The target was the ribonuclease P protein component from a Flavobacteriaceae bacterium.

Target sequence: MIALHKLKKKSSFDNLFKLGKRFNNDHFSVITLKNNDGNSFYYAVIVSKKNIPLAVNRNKIKRRMRQAVIELYSKFDVSHSSNLFIYNSKETLEFKEIQKKISLLFKKL

Starting nanobody, numbered sequentially along the chain: QVQLVESGGGLVRPGGSLRLSCAASGSISSLYAMGWYRQAPGKQRELVARIFKDGSTGYADSVKGRFTISRDNAKNAVYLQMNSLKPEDTAVYYCNAIKLDDDIDEYWGQGTQVTVSS

In silico complex, binder last:
Amino acid sequence: MIALHKLKKKSSFDNLFKLGKRFNNDHFSVITLKNNDGNSFYYAVIVSKKNIPLAVNRNKIKRRMRQAVIELYSKFDVSHSSNLFIYNSKETLEFKEIQKKISLLFKKL
Amino acid sequence: QVQLVESGGGLVRPGGSLRLSCAASGSISSLYAMGWYRQAPGKQRELVARIFKDGSTGYADSVKGRFTISRDNAKNAVYLQMNSLKPEDTAVYYCNAIKLDDDIDEYWGQGTQVTVSS
Repeated sequence: MIALHKLKKKSSFDNLFKLGKRFNNDHFSVITLKNNDGNSFYYAVIVSKKNIPLAVNRNKIKRRMRQAVIELYSKFDVSHSSNLFIYNSKETLEFKEIQKKISLLFKKL
Repeated sequence: QVQLVESGGGLVRPGGSLRLSCAASGSISSLYAMGWYRQAPGKQRELVARIFKDGSTGYADSVKGRFTISRDNAKNAVYLQMNSLKPEDTAVYYCNAIKLDDDIDEYWGQGTQVTVSS
């Protein structure tokens, strides 16, 4: 099972926005970049102030997204890669719907 | 909040050229990155070209050597010069901007149609 790590390096974010492939559904996007030299599944989650103005709600959504990624990455045959999950809804979605919508993005990875 | 307006799309024959423009409503010099995506019917929106705050650029393999991204901070505009156009370049082209503070905000234009056809 490939190791799971949070994406932290600025250069990794730069490469994602420079070279990454994008998949979308109604409420989420993922930008993904395969890393032939990597040894892990790296991830970050983003919830913008533009979509979700209150910080307490952004933090709640971020926690739910992180938990969904943690559960789902072990259920799919994922590559060594960097992955940026973006919340595109103005609603504060419940965990069940977040997990469902992120699982659809995992099918594209 | 950043507003983006694309222009310069149109119909062109294979081998022709087009220049897309993206005008921003605010200063682009502080934005983390700007770029162009494209979307053909029934397909995912794909990155075409990106330009970063420091001037570095990136291109999709399918357009390298044919497309050039540039920006003019004084005019708050980003451009995509598209040369040697092919039918597979047919798509709606969207300008994209990324503001990076404590959070990441993405901004999108409404798109401009590019059609490459005999």

All structures and changes in binding described here were predicted by computer, and none was measured in the lab.

The first design made the swap Y32D in the binder's CDR1, where Tyr32 had hydrogen-bonded to target Asp14 and rested against both Asp14 and Phe17. It came out far behind the starting nanobody in the prediction, with no reliable binding pose. Aspartate probably gave up the ring's packing while bringing a negative charge close to target Asp14.

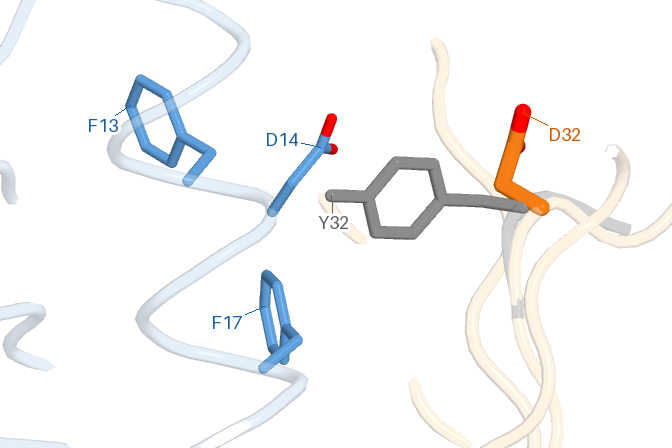
Y32D laid onto the parent's pose, with the old side chain in gray, the new one in orange, and target Phe13, Asp14 and Phe17 in blue. Here and below, any dashes link polar atoms that lie close in one sampled model; some don't hold up in repeat predictions, and the text doesn't count them.

Y32I replaced the same tyrosine, beside target Asp14 and Phe17, with a branched hydrophobic residue. This swap was expected to hurt badly, and the complex could not be modelled with confidence. Hydrophobicity alone apparently could not stand in for tyrosine's reach, flat ring and hydroxyl.

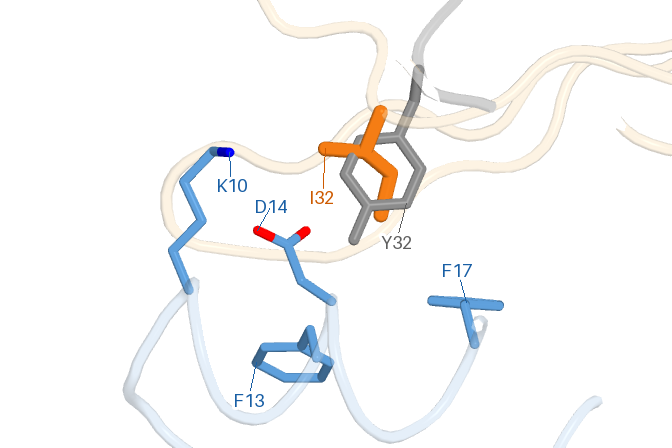
Y32I beside target Lys10, Phe13, Asp14 and Phe17.

E106Y+Y107E changed two CDR3 neighbors. Glu106 had formed a salt bridge with target Arg22 and a backbone hydrogen bond to target Lys50, against which the binder's Tyr107 lay. The prediction put this design far behind the parent and gave no dependable pose. Losing the salt bridge was a plausible cause, though the swaps were not separated.

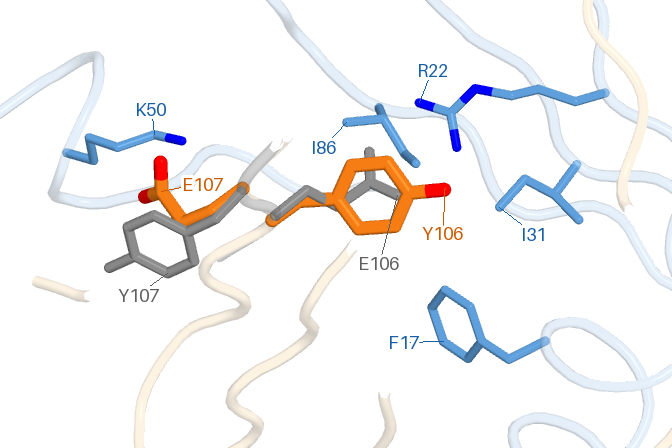
E106Y+Y107E laid onto the parent's pose, near target Phe17, Arg22 and Lys50.

I98M altered a CDR3 isoleucine that packed against target Phe17. The design fell far behind in the prediction, and its placement was uncertain. A compact, branched side chain may have supported the target's ring better than a long, flexible one.

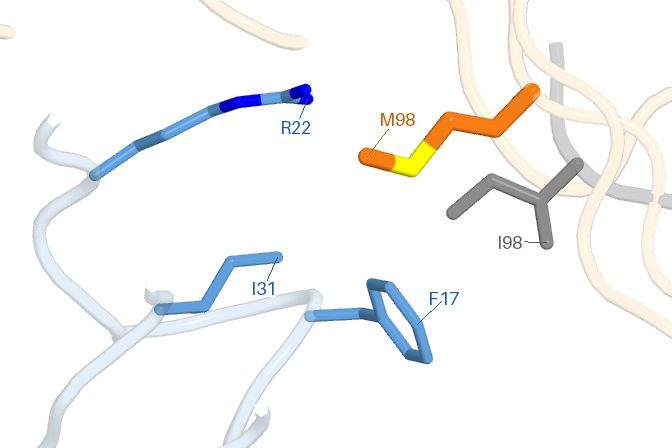
I98M with target Phe17, Arg22 and Ile31.

In CDR2, F52Y added a hydroxyl to a ring that touched target Asp14, Phe17 and Lys18. It was expected to hurt greatly. No trustworthy pose emerged, but the site may have lacked room for the hydroxyl or a partner to bond with it.

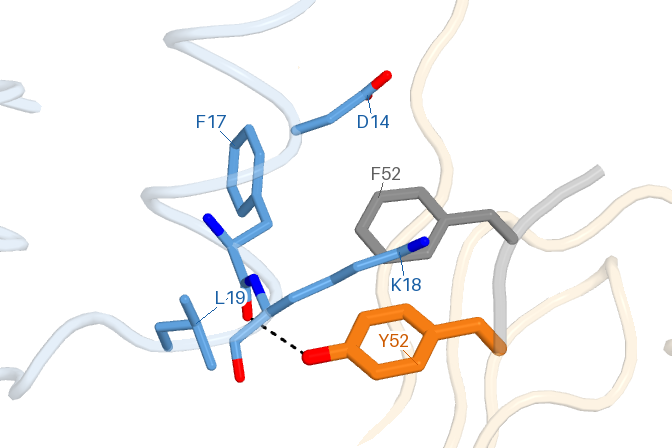
F52Y among target Asp14, Phe17, Lys18 and Leu19.

R50F+Y59L replaced Arg50, which hydrogen-bonded to the backbone of target Phe17, and Tyr59, which had no consistent target contact. This CDR2 pair came out behind in the prediction, without a settled pose. A rigid ring may have fitted poorly at position 50, but either swap could have been responsible.

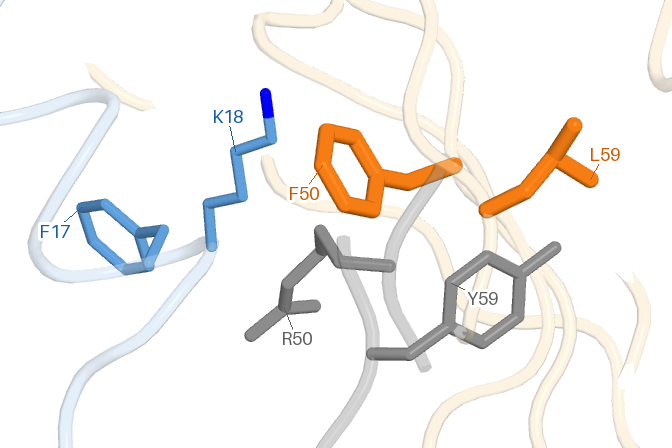
R50F+Y59L with target Phe17 and Lys18.

F52W+I98L enlarged the ring lying against target Asp14, Phe17 and Lys18, and reshaped the binder's Ile98, another neighbor of target Phe17. The design landed far behind the parent in the prediction and could not be placed reliably. Crowding around target Phe17 was one possible explanation, with neither swap isolated.

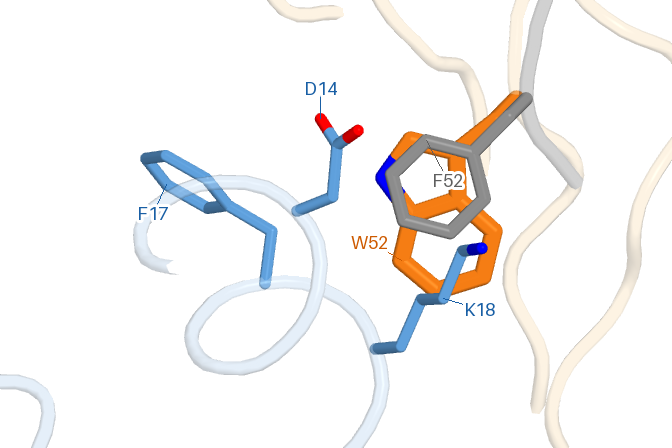
F52W beside target Asp14, Phe17 and Lys18.

F52L+I104G shrank the residue facing target Asp14, Phe17 and Lys18, and removed a CDR3 side chain that touched target Phe17 and Ile46. The pair came out ahead in the prediction and became the parent. Leu52 still met target Asp14 and Lys18, while Gly104 only grazed target residues 46 to 49. The binder's Asp54 gained a salt bridge to target Lys10 but neared the like-charged Asp14, its Leu100 reached target Ile46, and some framework contacts disappeared. Smaller side chains may have let the nanobody settle differently, though this design could not show which swap mattered.

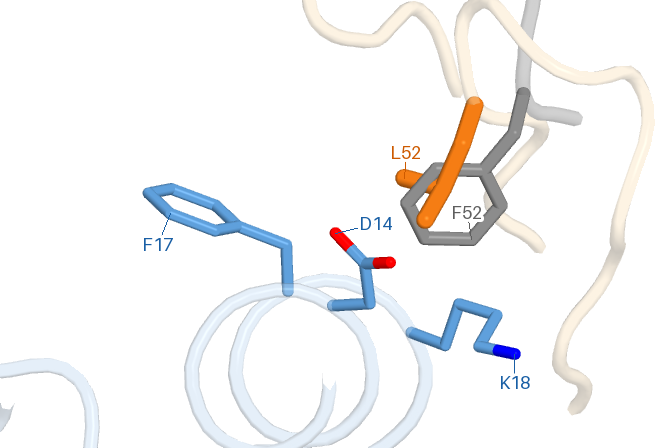
F52L beside target Asp14, Phe17 and Lys18.

D103F put an aromatic ring in place of the CDR3 aspartate that formed salt bridges with target Arg58 and Lys62. The swap was expected to hurt. Phe103 leaned on target Lys49 instead, which probably did not repay the loss of charge pairing with that basic helix.

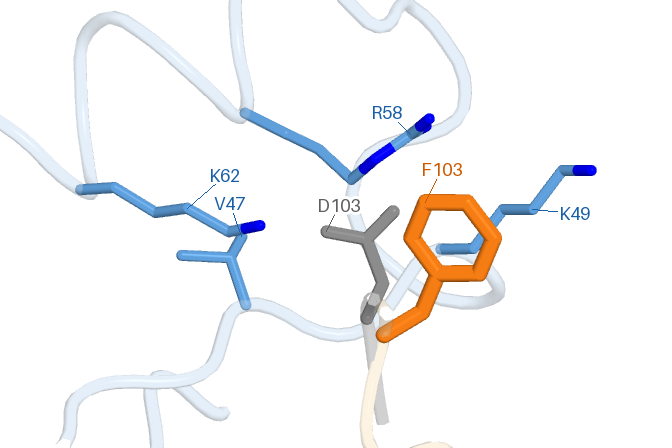
D103F with target Val47, Lys49, Arg58 and Lys62.

R50M exchanged the arginine that lay against target Phe17 and Lys18 and hydrogen-bonded to the Phe17 backbone. This design moved ahead in the prediction and was carried forward. Met50 kept only the packing on target Phe17, while the binder's Tyr32 regained packing on target Asp14. A flexible, neutral chain likely suited the aromatic surface and avoided placing a positive charge beside target Lys18.

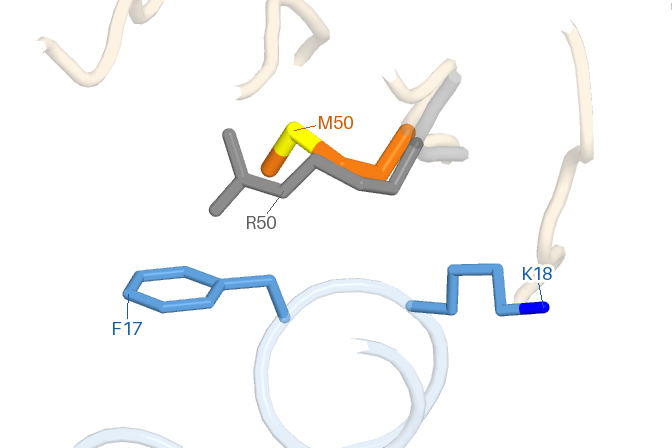
R50M next to target Phe17 and Lys18.

M50L+Y107E changed that methionine on target Phe17, along with the tyrosine resting on target Lys50. Together they were expected to hurt severely. Leu50 touched target Phe17 and Lys18, and Glu107 formed a salt bridge with target Lys50, but the binder's Asp105 lost its hydrogen bond to that lysine's backbone. Packing on target Leu19 and Ile46 was also reduced. These losses may have outweighed the new charge pair, though neither swap could be blamed alone.

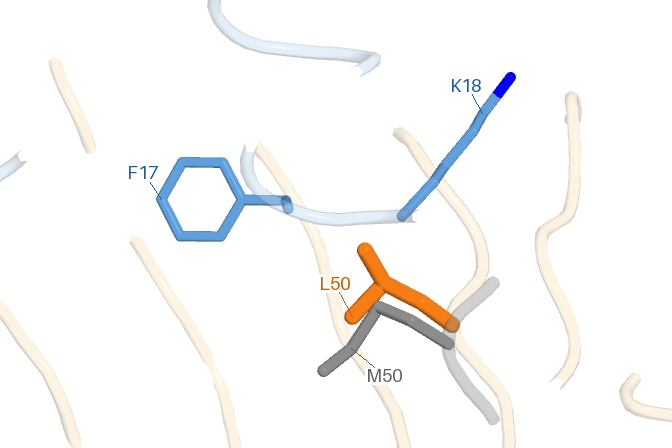
M50L next to target Phe17 and Lys18.

S56D placed a negative charge on a CDR2 position whose serine hydrogen-bonded to target Lys18. The design came out about level in the prediction, so the parent stayed. Asp56 packed against the lysine and formed a salt bridge, perhaps gaining no more than it cost to strip water from the charges.

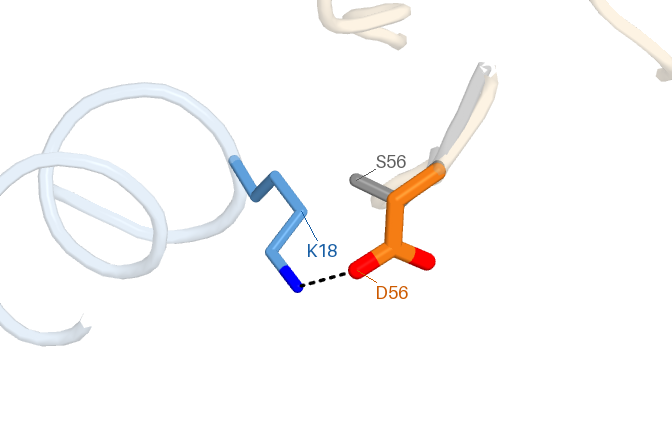
S56D with target Lys18.

G104I restored isoleucine where glycine had only brushed target Ile46, Val47, Ser48 and Lys49. It came out ahead in the prediction and became the parent. Ile104 packed against target Phe17, Ile46 and Ile86 and made backbone-to-backbone hydrogen bonds with target Val47 and Lys49. Filling this hydrophobic patch probably anchored CDR3 along the target's strand. The result also suggested that F52L had driven the earlier paired gain, although Met50 had arrived in between.

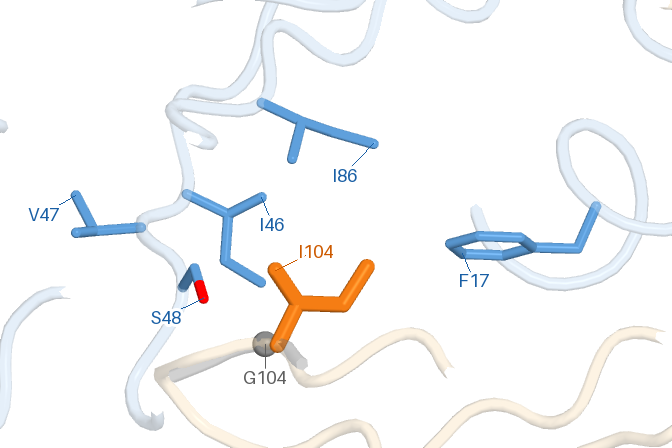
G104I among target Phe17, Ile46, Val47, Ser48 and Ile86.

Y59R changed a CDR2 tyrosine in only glancing contact with target Lys18 and Leu19. The prediction was essentially unchanged, and the swap was not kept. Arg59 stayed just as peripheral, suggesting that this side chain contributed little.

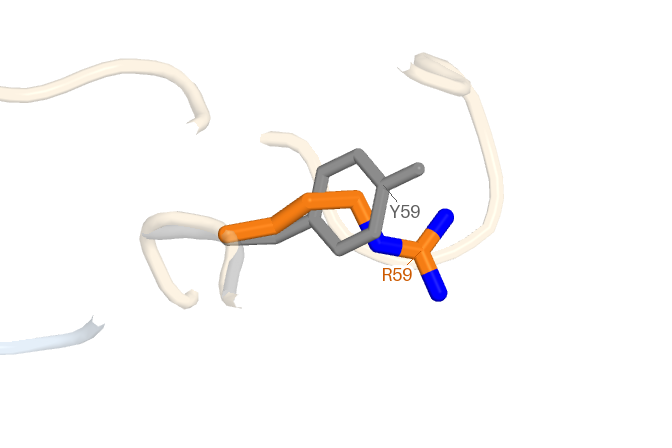
Y59R, with no target residue close enough to be drawn.

T57V+I104L altered a threonine that skimmed target Lys18 and the isoleucine seated on target Phe17, Ile46 and Ile86. The pair finished behind the parent in the prediction. Both new residues kept their predecessors' contacts, which left the result largely unexplained, although the binder's Leu100 no longer packed on target Phe17.

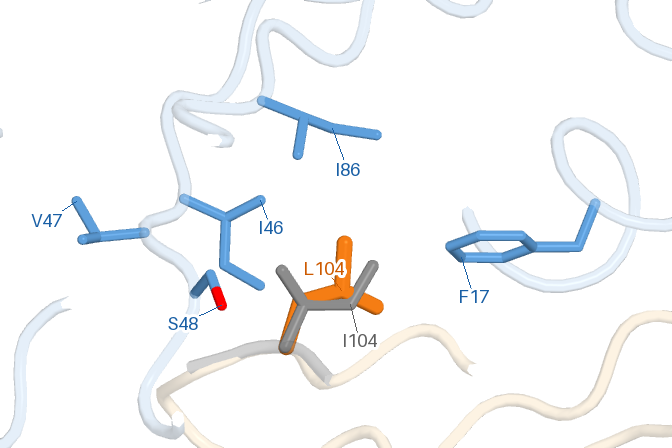
I104L among target Phe17, Ile46, Val47, Ser48 and Ile86.

D105N+E106K neutralized one CDR3 acid and reversed the charge of the next. Asp105 had hydrogen-bonded to the backbone of target Lys49 and Lys50, and Glu106 had paired with target Arg22. The swaps were expected to hurt a great deal, and no convincing pose was found. Together they probably spoiled the loop's charge match with this basic surface.

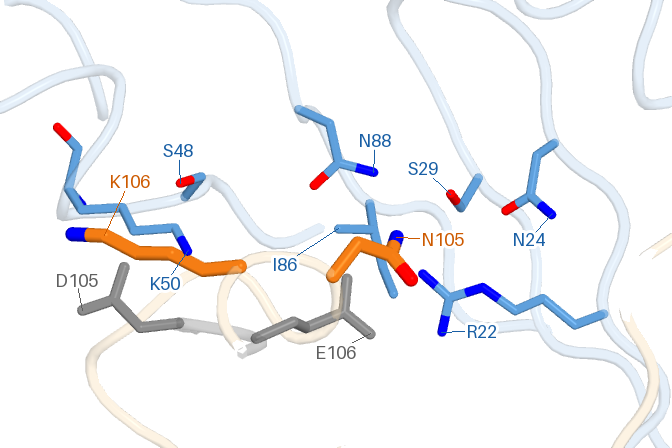
D105N+E106K laid onto the parent's pose, near target Arg22, Ser48 and Lys50.

I104L, now alone, moved the branch point of the side chain touching target Phe17, Ile46 and Ile86. It came out behind in the prediction. Leu104 kept the backbone hydrogen bonds and the packing on target Ile46 and Ile86, but both it and the binder's Leu100 lost target Phe17. Both Leu104 designs lost that Leu100 contact, hinting that isoleucine's shape helped organize the loop around the ring.

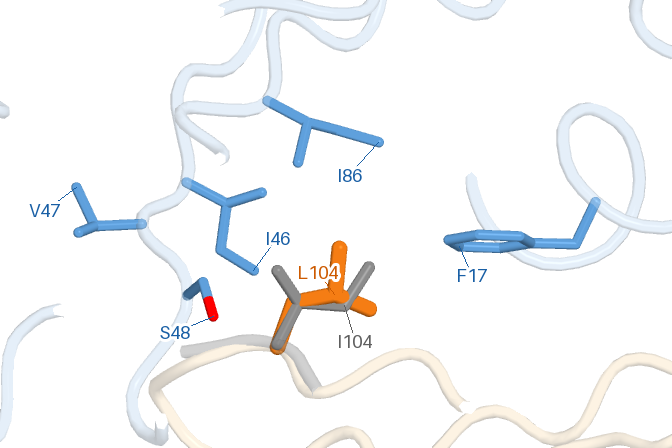
I104L alone, with target Phe17, Ile46, Val47, Ser48 and Ile86.

G58Y added a large ring at a CDR2 glycine that scarcely reached target Lys18 and Leu19. The prediction placed it far behind the parent. Tyr58 packed against both residues, but the binder's Tyr37, Leu47 and Ser56 lost their respective contacts with target Arg22, Leu19 and Lys18. The extra bulk seemed to make its own contacts by displacing others.

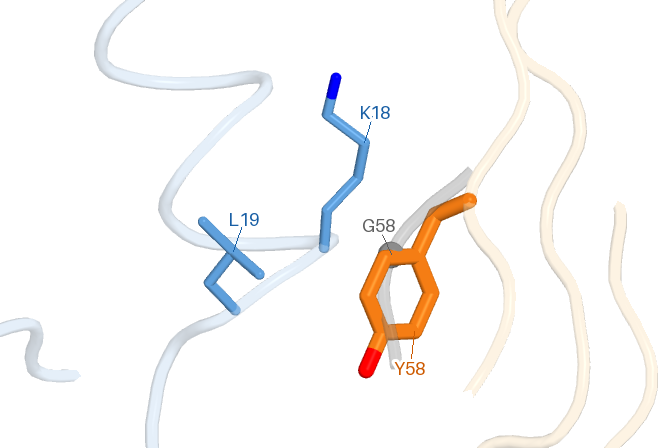
G58Y beside target Lys18 and Leu19.

The best design overall carried R50M+F52L, with Ile104 restored, and came out far ahead of the starting nanobody in the prediction, with a confidently modelled interface.

Final sequence: QVQLVESGGGLVRPGGSLRLSCAASGSISSLYAMGWYRQAPGKQRELVAMILKDGSTGYADSVKGRFTISRDNAKNAVYLQMNSLKPEDTAVYYCNAIKLDDDIDEYWGQGTQVTVSS

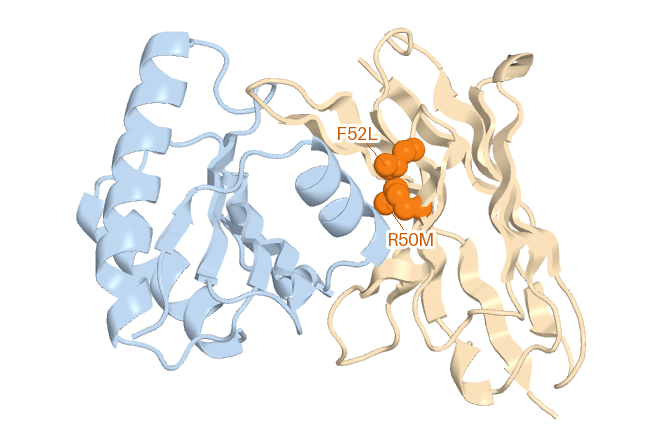
The whole final complex, with the target in pale blue, the binder in pale orange, and the changed side chains, Met50 and Leu52, as orange spheres.

Against this target, the predictions favored a closely fitted hydrophobic cluster around target Phe17, built from the binder's Tyr32, Met50, Ile98, Leu100 and Ile104. Shape appeared to matter as much as hydrophobicity. The preferred binder residues were a hydrogen-bonding tyrosine at 32, flexible and neutral methionine at 50, leucine rather than an aromatic ring at nearby 52, and isoleucine at 98 and 104, the latter also covering target Ile46 and Ile86.

Around that cluster, the predictions favored an acidic CDR3, with Asp103 facing target Arg58 and Lys62, Asp105 holding the backbone of target Lys49 and Lys50, and Glu106 paired with target Arg22. They argued against removing those acids or adding bulk at binder positions 52 and 58, and both designs carrying Y107E fell far behind, though it was never tried alone. Charges added at the rim, at binder positions 56 and 59, brought no predicted benefit.